Clp R domain-containing protein: antibody heavy and light chain mutations, mutant by mutant

The target is a bacterial Clp R domain-containing protein.

Target sequence: MAEGVRLTPDGQRALREAEQLCWRMNVAIEAPEHLLAGALLVLGEGGSVGLPDRARIEEALLLVHGAGAEPLREQVMPSPGARAALNHAVARLREMGGSAFGARDLALGVIDSGEVNPLFYRGLGIERDELFRLIGR
Starting antibody, heavy and light variable domains: VH: QVQLQESGAEVMKPGASVKISCKATGYTPKYNLWEWVKQRPGHGLEWIGEIITSFSSIYYNEKFKGKATFTADTSSNTAYMQLSSLTSEDSAVYYCARDGWIFRYWGQGTTLTVSS VL: DIELTQSPATLSVTPGDSVSLSCRASQSVGSFLHWYQQKSHESPRLLIKYVDLRASGIPSRFSGSGSGTDFTLSINSVETEDFGMYFCQQAFTPTITFGGGTKLEIK

In silico complex, binder last:
Amino acid sequence: MAEGVRLTPDGQRALREAEQLCWRMNVAIEAPEHLLAGALLVLGEGGSVGLPDRARIEEALLLVHGAGAEPLREQVMPSPGARAALNHAVARLREMGGSAFGARDLALGVIDSGEVNPLFYRGLGIERDELFRLIGR
Amino acid sequence: QVQLQESGAEVMKPGASVKISCKATGYTPKYNLWEWVKQRPGHGLEWIGEIITSFSSIYYNEKFKGKATFTADTSSNTAYMQLSSLTSEDSAVYYCARDGWIFRYWGQGTTLTVSS
Amino acid sequence: DIELTQSPATLSVTPGDSVSLSCRASQSVGSFLHWYQQKSHESPRLLIKYVDLRASGIPSRFSGSGSGTDFTLSINSVETEDFGMYFCQQAFTPTITFGGGTKLEIK
């Protein structure tokens, strides 16, 4: 699926952030919301106006997925929705003629996939279409 | 239970090339990612680079570009590192490691000795 | 590249002592700082991930703290099995780096 698509440094960093959130929140199943959150954290470092900050993103994740009471002992695994969202993001980049997959491509693709729980956008304090437009600008 | 098995120790002459293998058994991580690390006696750990076959991505530490070459065979869940133009500076223990850019699983190490 | 400086290079202690090992980064690494233990003739073992999260099976006497550029690994009441090398590692940048290590030895 990702054959011929190179993961850029900031794309790699976005995936690392998504996983760190799962470990920190004691969540063994990585959801589409964690992937989007990881991308948003990286994009926010660039000073993008209007993006939710880390506190808002973590609160939104807590709202949708909660946090585990015990430290994880097992690996973090992608949910079917997360796998579908990532595959959609890569396919979207390819259809647009791209081959370098970064944090922006992850964010836009996950949003466009339709896999994100609408409650997550409410937790972020921004509507789906507005967030998509803001990142895509 | 994830285990990483590296190929056996090697004794090589200067100027030669060597290929070290790392076979993973057990549960497959989310990304097909291998890390390579060098450890010389009296020196710390030095990251050589990584290969991520899920994304057709290879990253080399600048210090090892031209020295190390990564490949992988996903059907056998095995990664390879080739070291070329060997010198005494390449004498070290070489580790493979895995899991999400945290080095959670480590191979047993491959000792390489380069001598005349 | 981000340089990680560990101090002291060697720390000699009696079992039962509590110790702190320092790792200082040349620039901020956020929370992407991990700790490893390596005993003689063994591969490294993950101790602490993401500054302060203990890995599976790691005793509670090990803890991590810090942020940005200054990080600490603490061992409460050192046991004889704790002697060995300790390394910090950052994964904030594409080029991953390790600290030079701290040797924890009996004395």

Every structure and every outcome below was computed, with the effect of each sequence change inferred from how a structure prediction model rated the interface, and nothing here was measured.

The first mutant was built on the starting antibody and carried a single mutation, heavy Lys30Asn. Residue numbers simply run along each chain. Lys30 sits in CDR-H1, where it formed salt bridges with the target's Glu19 and Glu30 and also lay against the target's Pro78. Heavy Lys30Asn vs. the running best: predicted to be far weaker. The starting antibody therefore stayed as the running best. The model gave no reliable placement for the mutant, so there are no new contacts to read. A likely reason is charge: asparagine is neutral and can't form a salt bridge with either glutamate.

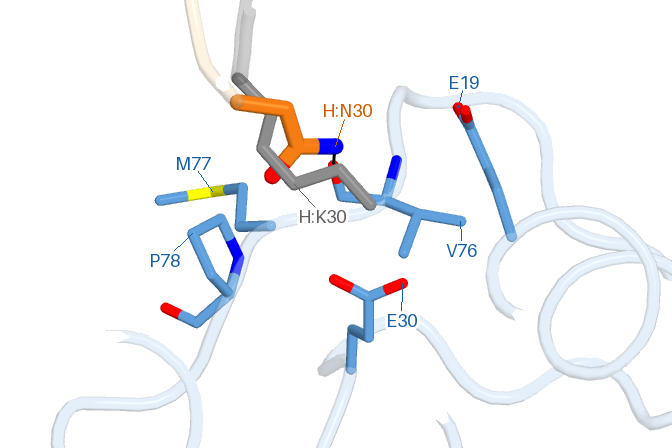
Close-up of heavy Lys30Asn, with the old side chain in gray, the new one in orange and target residues Glu19, Glu30, Val76, Met77 and Pro78 in blue. Only one of the repeated predictions is pictured each time, with dashes for its possible hydrogen bonds; the text goes by what most predictions agree on, which may be fewer bonds.

The next mutant combined heavy Trp101Phe, light Ser31Thr and light Phe92Tyr. Heavy Trp101, in CDR-H3, packed against the target's Gln12, Leu15 and Arg16. Light Ser31, in CDR-L1, hydrogen-bonded to the target's Gln20, and light Phe92, in CDR-L3, packed on the target's Arg13. Following Trp101Phe/Ser31Thr/Phe92Tyr, the target was predicted to be bound better than by the running best, so all three mutations were carried forward. Phe101 kept all three of tryptophan's contacts and Thr31 kept the bond to Gln20. Tyr92 stayed on Arg13 and added a hydrogen bond to the target's Glu45, which phenylalanine has no polar group to make. That extra bond may have helped, but the three mutations were never separated.

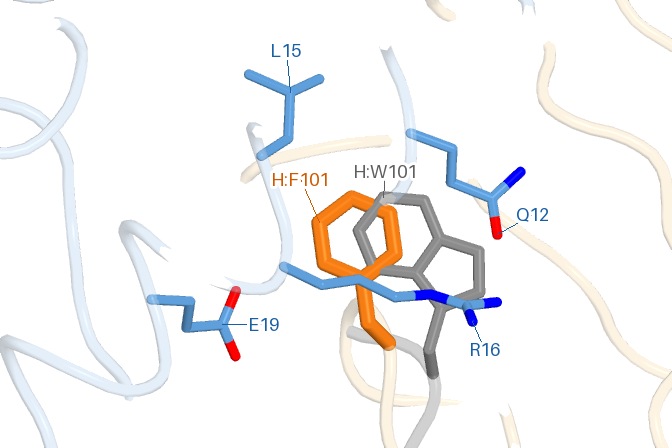
Close-up of heavy Trp101Phe, with target residues Gln12, Leu15, Arg16 and Glu19 drawn.

Light Ala91Gly was then tried alone on the new running best. Ala91 is in CDR-L3, and its backbone, not its side chain, hydrogen-bonded to the target's Arg16. Predicted binding after light Ala91Gly was about the same, and the mutation was not adopted. Gly91 made the same backbone bond to Arg16. That probably explains the flat result, since the mutation removed only a methyl group.

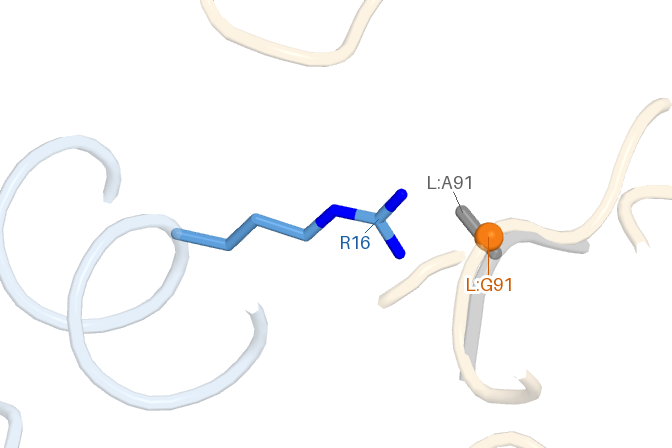
Close-up of light Ala91Gly, with target residue Arg16 drawn.

Light Ala91Gly came back in a triple mutant with heavy Leu33Glu (CDR-H1) and light Thr95Ile (CDR-L3). Leu33 and Thr95 had no steady contact with the target, while Ala91 still had its backbone bond to Arg16. With Leu33Glu/Ala91Gly/Thr95Ile in place, the binder was predicted to outperform the running best, and the trio was carried forward. Glu33 and Ile95 made no steady target contact either, and Gly91 kept its bond. Elsewhere, heavy Arg104 in CDR-H3 let go of the backbone of the target's Arg73 and packed on the target's Trp23 instead. Ala91Gly had been neutral by itself, so the gain more likely came from the other two or from the combination. The contacts don't say which.

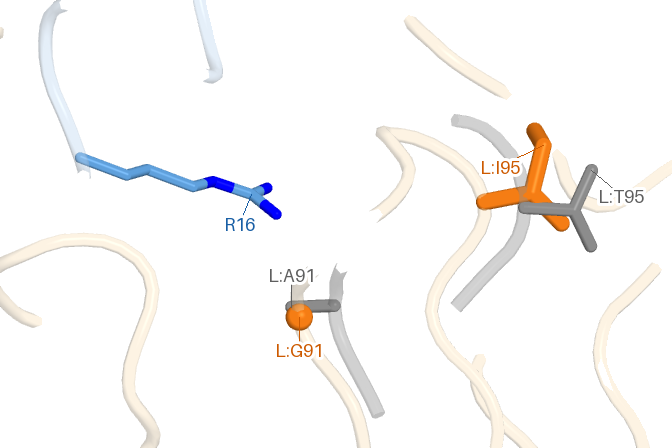
Close-up of light Ala91Gly and light Thr95Ile, with target residue Arg16 drawn.

The next mutant took heavy Phe101Ala, light Leu53Glu and light Tyr92Trp together. Phe101 was packing on the target's Gln12 and Arg16. Leu53, in CDR-L2, lay on the target's Trp23 and Arg24, and Tyr92 held Arg13 and Glu45. Here is the call for Phe101Ala/Leu53Glu/Tyr92Trp: predicted binding was far down, and the running best stayed put. Ala101 touched only Arg16. Glu53 gained a salt bridge with Arg24 but lost Trp23, and Trp92 packed on Arg13 and Glu45 without the hydrogen bond. Lost nonpolar and aromatic contact is a reasonable suspect, though no one mutation can be blamed.

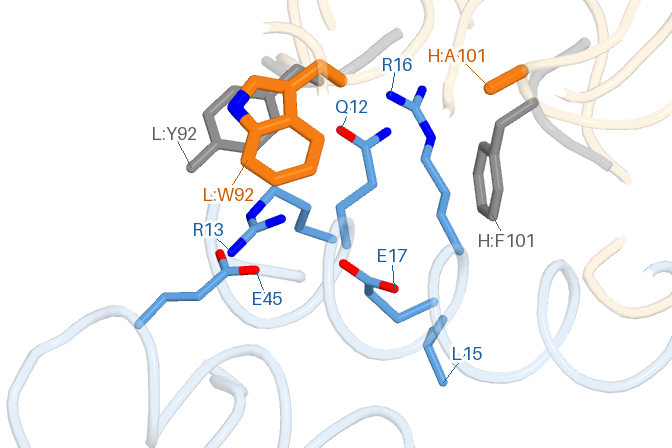
Close-up of light Tyr92Trp and heavy Phe101Ala, with target residues Gln12, Arg13, Leu15, Arg16, Glu17 and Glu45 drawn.

Heavy Glu50Asn, heavy Ser56Thr and light Thr31Ile came next. Glu50 and Ser56 are both in CDR-H2. Glu50 hydrogen-bonded to the target's Gln12, Ser56 to the backbone of the target's Gly4, and light Thr31 still held Gln20. Glu50Asn/Ser56Thr/Thr31Ile vs. the running best: much weaker, by prediction. None of it was kept. The mutant had no trustworthy pose, so its contacts can't be compared. Isoleucine at light 31 can't hydrogen-bond through its side chain, which may have contributed, but the triple doesn't isolate it.

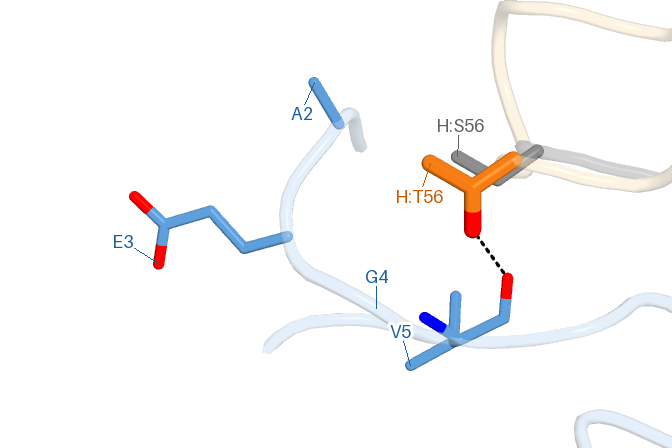
Close-up of heavy Ser56Thr, with target residues Ala2, Glu3, Gly4 and Val5 drawn.

Heavy Ile52His was a single mutation in CDR-H2. Ile52 had only a marginal touch on the target's Leu7 and Gln12. Following heavy Ile52His, the target was predicted to be bound worse than by the running best, so Ile52 remained. This happened even though His52 formed a hydrogen bond to Gln12. The listed contacts don't explain the drop. One possibility is that a polar ring suits this spot less well than a greasy side chain, and in any case one added hydrogen bond didn't guarantee a gain.

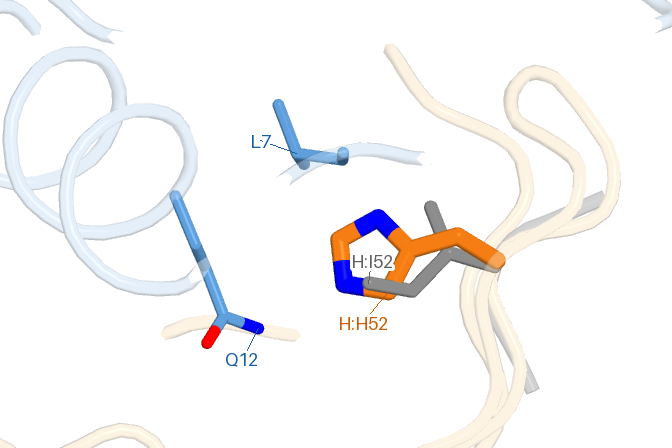
Close-up of heavy Ile52His, with target residues Leu7 and Gln12 drawn.

Heavy Arg104Gly cut a CDR-H3 side chain down to nothing. In the running best, Arg104 packed on the target's Trp23. Binding after heavy Arg104Gly was predicted to be about the same, and Arg104 stayed. Gly104 had no steady target contact, so the arginine's packing on Trp23 was probably contributing little.

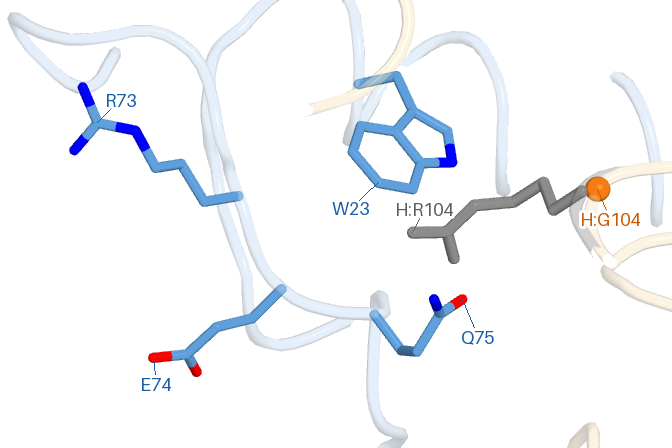
Close-up of heavy Arg104Gly, with target residues Trp23, Arg73, Glu74 and Gln75 drawn.

Another triple mutant joined heavy Phe55Tyr, light Phe32Tyr and light Ser56Asn. Heavy Phe55, in CDR-H2, packed into a group of target residues: Ala2, Leu7, Leu15, Leu86 and Phe101. Light Phe32, in CDR-L1, lay on the target's Arg13, Arg16 and Glu17, and light Ser56, in CDR-L2, just grazed Arg73. With Phe55Tyr/Phe32Tyr/Ser56Asn in place, the binder was predicted to underperform the running best by a wide margin, and it was dropped. Again there was no dependable pose. Tyrosine's added hydroxyl may sit poorly among the mostly nonpolar residues around heavy 55, but that is a guess from a mutant with two other mutations.

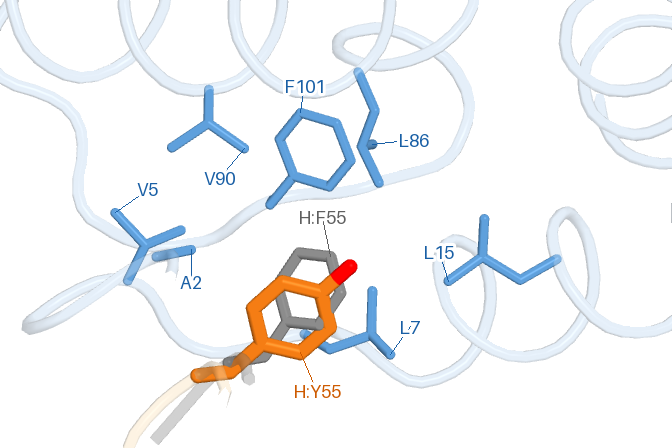
Close-up of heavy Phe55Tyr, the mutant laid onto the earlier design's pose, with target residues Ala2, Val5, Leu7, Leu15, Leu86, Val90 and Phe101 drawn.

Heavy Tyr27Ser, Ser54Ile and Ser57Leu were then combined. Tyr27, in CDR-H1, packed on the target's Gln75 and Met77. In CDR-H2, Ser54 shared a backbone-to-backbone hydrogen bond with the target's Ala2, and Ser57 hydrogen-bonded to the backbone of Leu7. Here is the call for Tyr27Ser/Ser54Ile/Ser57Leu: predicted binding was far down, and the running best was unchanged. Ser27 hydrogen-bonded to Gln75, Ile54 moved onto the target's Arg83, and Leu57 packed on Val5 and Leu7. Meanwhile, neighboring Phe55 lost Ala2 and Leu7. The new greasy side chains probably didn't make up for the lost polar bonds and aromatic packing, but the three effects can't be split.

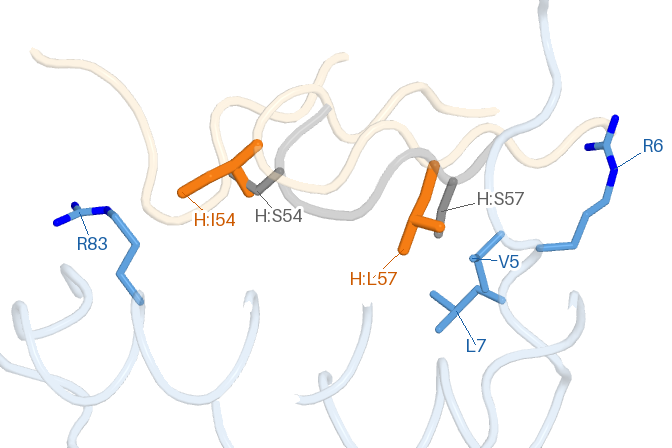
Close-up of heavy Ser57Leu and heavy Ser54Ile, the old binder laid onto the new pose, with target residues Val5, Arg6, Leu7 and Arg83 drawn.

Heavy Tyr59Phe was a single mutation at the far end of CDR-H2. Tyr59 hydrogen-bonded to the backbone of the target's Leu7. Heavy Tyr59Phe vs. the running best: predicted to be about equivalent, so the tyrosine was kept. Phe59 lost that bond, having no hydroxyl, and packed on Gln12 instead. The new packing may have offset the loss, although several nearby CDR-H2 contacts with Ala2 and Gly4 also disappeared without a clear penalty.

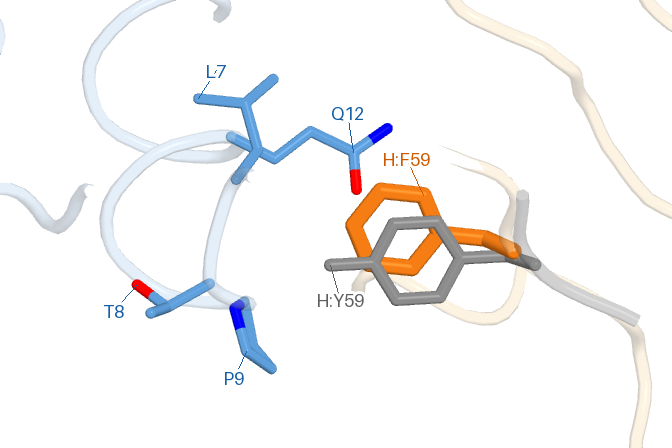
Close-up of heavy Tyr59Phe, with target residues Leu7, Thr8, Pro9 and Gln12 drawn.

Light Phe32Glu went in alone, at the CDR-L1 position that packed on Arg13, Arg16 and Glu17. Following light Phe32Glu, the target was predicted to be bound better than by the running best, and Glu32 was carried forward. It kept Arg16 and added a salt bridge to it, but gave up packing on Arg13 and sat near the like-charged Glu17. The likely reason is that pairing with the arginine outweighed both costs.

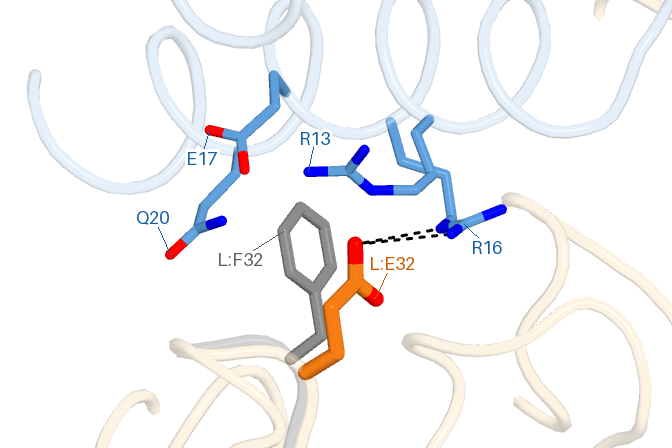
Close-up of light Phe32Glu, with target residues Arg13, Arg16, Glu17 and Gln20 drawn.

Light Leu53Ile was about as small as a mutation gets: same atoms, different branching. Leu53 packed on Trp23 and Arg24. Predicted binding after light Leu53Ile was far weaker, and the leucine stayed. Ile53 still packed on both residues, so its own contacts don't explain the size of the drop. Some heavy CDR-H2 bonds were lost, including Ser56 to Gly4 and Tyr59 to the target's Arg6, but how they connect to this mutation is unclear.

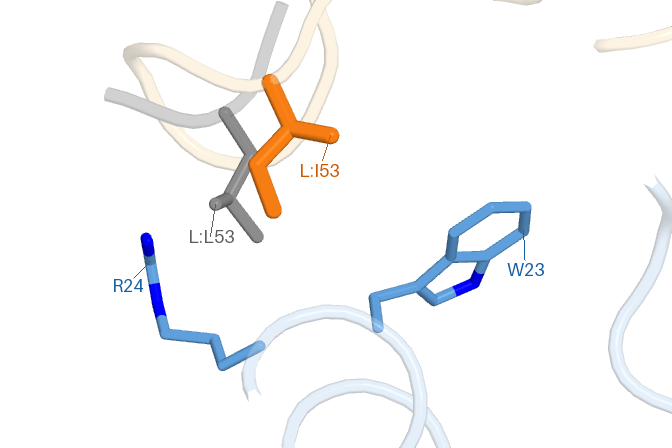
Close-up of light Leu53Ile, with target residues Trp23 and Arg24 drawn.

Heavy Lys30Arg, light Glu32Phe and light Tyr92Phe made up the last mutant. Lys30 held Glu19, Glu30 and Pro78, Glu32 had its salt bridge with Arg16, and Tyr92 now packed on Arg13 alone. With Lys30Arg/Glu32Phe/Tyr92Phe in place, the binder was predicted to underperform the running best badly, and it was not adopted. Arg30 kept Glu30 and Pro78 but lost Glu19. Phe32 packed on Arg16 and Glu17 without a salt bridge, and Phe92 stayed on Arg13. Two lost salt bridges are the likeliest reason, though the blame can't be divided among the three.

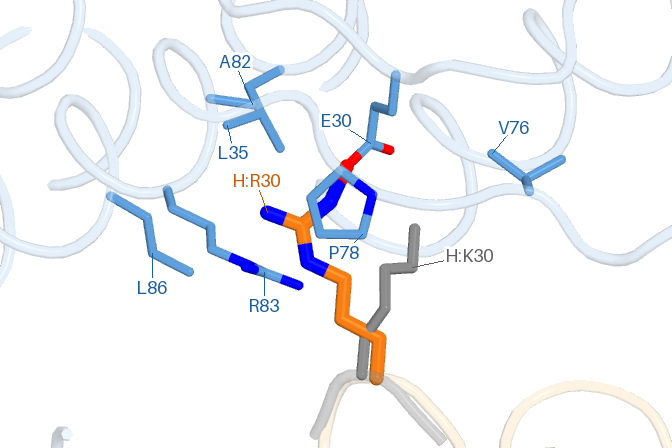
Close-up of heavy Lys30Arg, with target residues Glu30, Leu35, Val76, Pro78, Ala82, Arg83 and Leu86 drawn.

That left the mutant with light Phe32Glu as the overall best, predicted to be far better than the starting antibody. It differs from the start by heavy Leu33Glu and Trp101Phe, and light Ser31Thr, Phe32Glu, Ala91Gly, Phe92Tyr and Thr95Ile.

Final heavy and light variable domains: VH: QVQLQESGAEVMKPGASVKISCKATGYTPKYNEWEWVKQRPGHGLEWIGEIITSFSSIYYNEKFKGKATFTADTSSNTAYMQLSSLTSEDSAVYYCARDGFIFRYWGQGTTLTVSS VL: DIELTQSPATLSVTPGDSVSLSCRASQSVGTELHWYQQKSHESPRLLIKYVDLRASGIPSRFSGSGSGTDFTLSINSVETEDFGMYFCQQGYTPIITFGGGTKLEIK

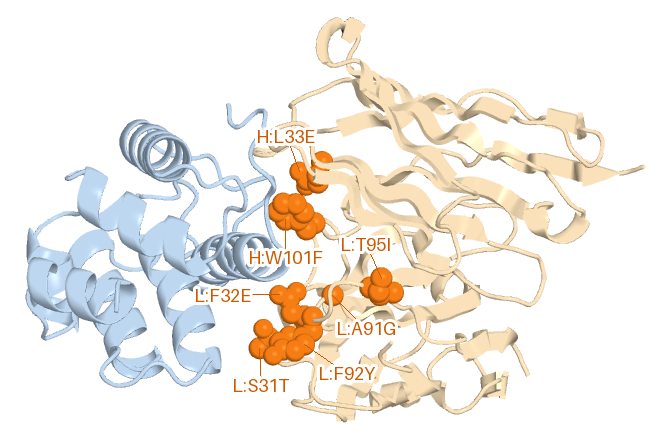
The whole final complex, target in pale blue and binder in pale orange, with the side chains that differ from the start shown as orange spheres.

So what does this target want from a binder? The predictions favor matching its charges. At heavy 30, facing Glu19 and Glu30, they favor lysine: asparagine alone did far worse, and arginine did too, though in a group. At light 32, beside Arg16, glutamate beat phenylalanine in a clean single comparison. Light Asp52 also pairs with Arg24, but it was never tested.

Shape and greasiness matter as well. Light 53 favors leucine over isoleucine, for reasons the contacts don't show, and glutamate there was part of a failed group. Heavy 52 favors isoleucine over histidine. Heavy 101 seems to want an aromatic, since phenylalanine came in with a gain and alanine with a large loss, both in groups. Heavy Phe55, among Ala2, Val5, Leu7 and Phe101, looks worth keeping, with similar doubt. So do the small polar serines at heavy 54, 56 and 57, and heavy Glu50 and light Thr31, which bond to Gln12 and Gln20. At light 92, tyrosine arrived with a gain, while tryptophan and phenylalanine each appeared in losing groups.

Some positions are forgiving: heavy 104 accepted glycine, heavy 59 accepted phenylalanine and light 91 accepted glycine, all with little predicted change. The things to avoid are giving up the positive charge at heavy 30, reshaping light 53, and counting on a single new hydrogen bond to pay for a lost side chain.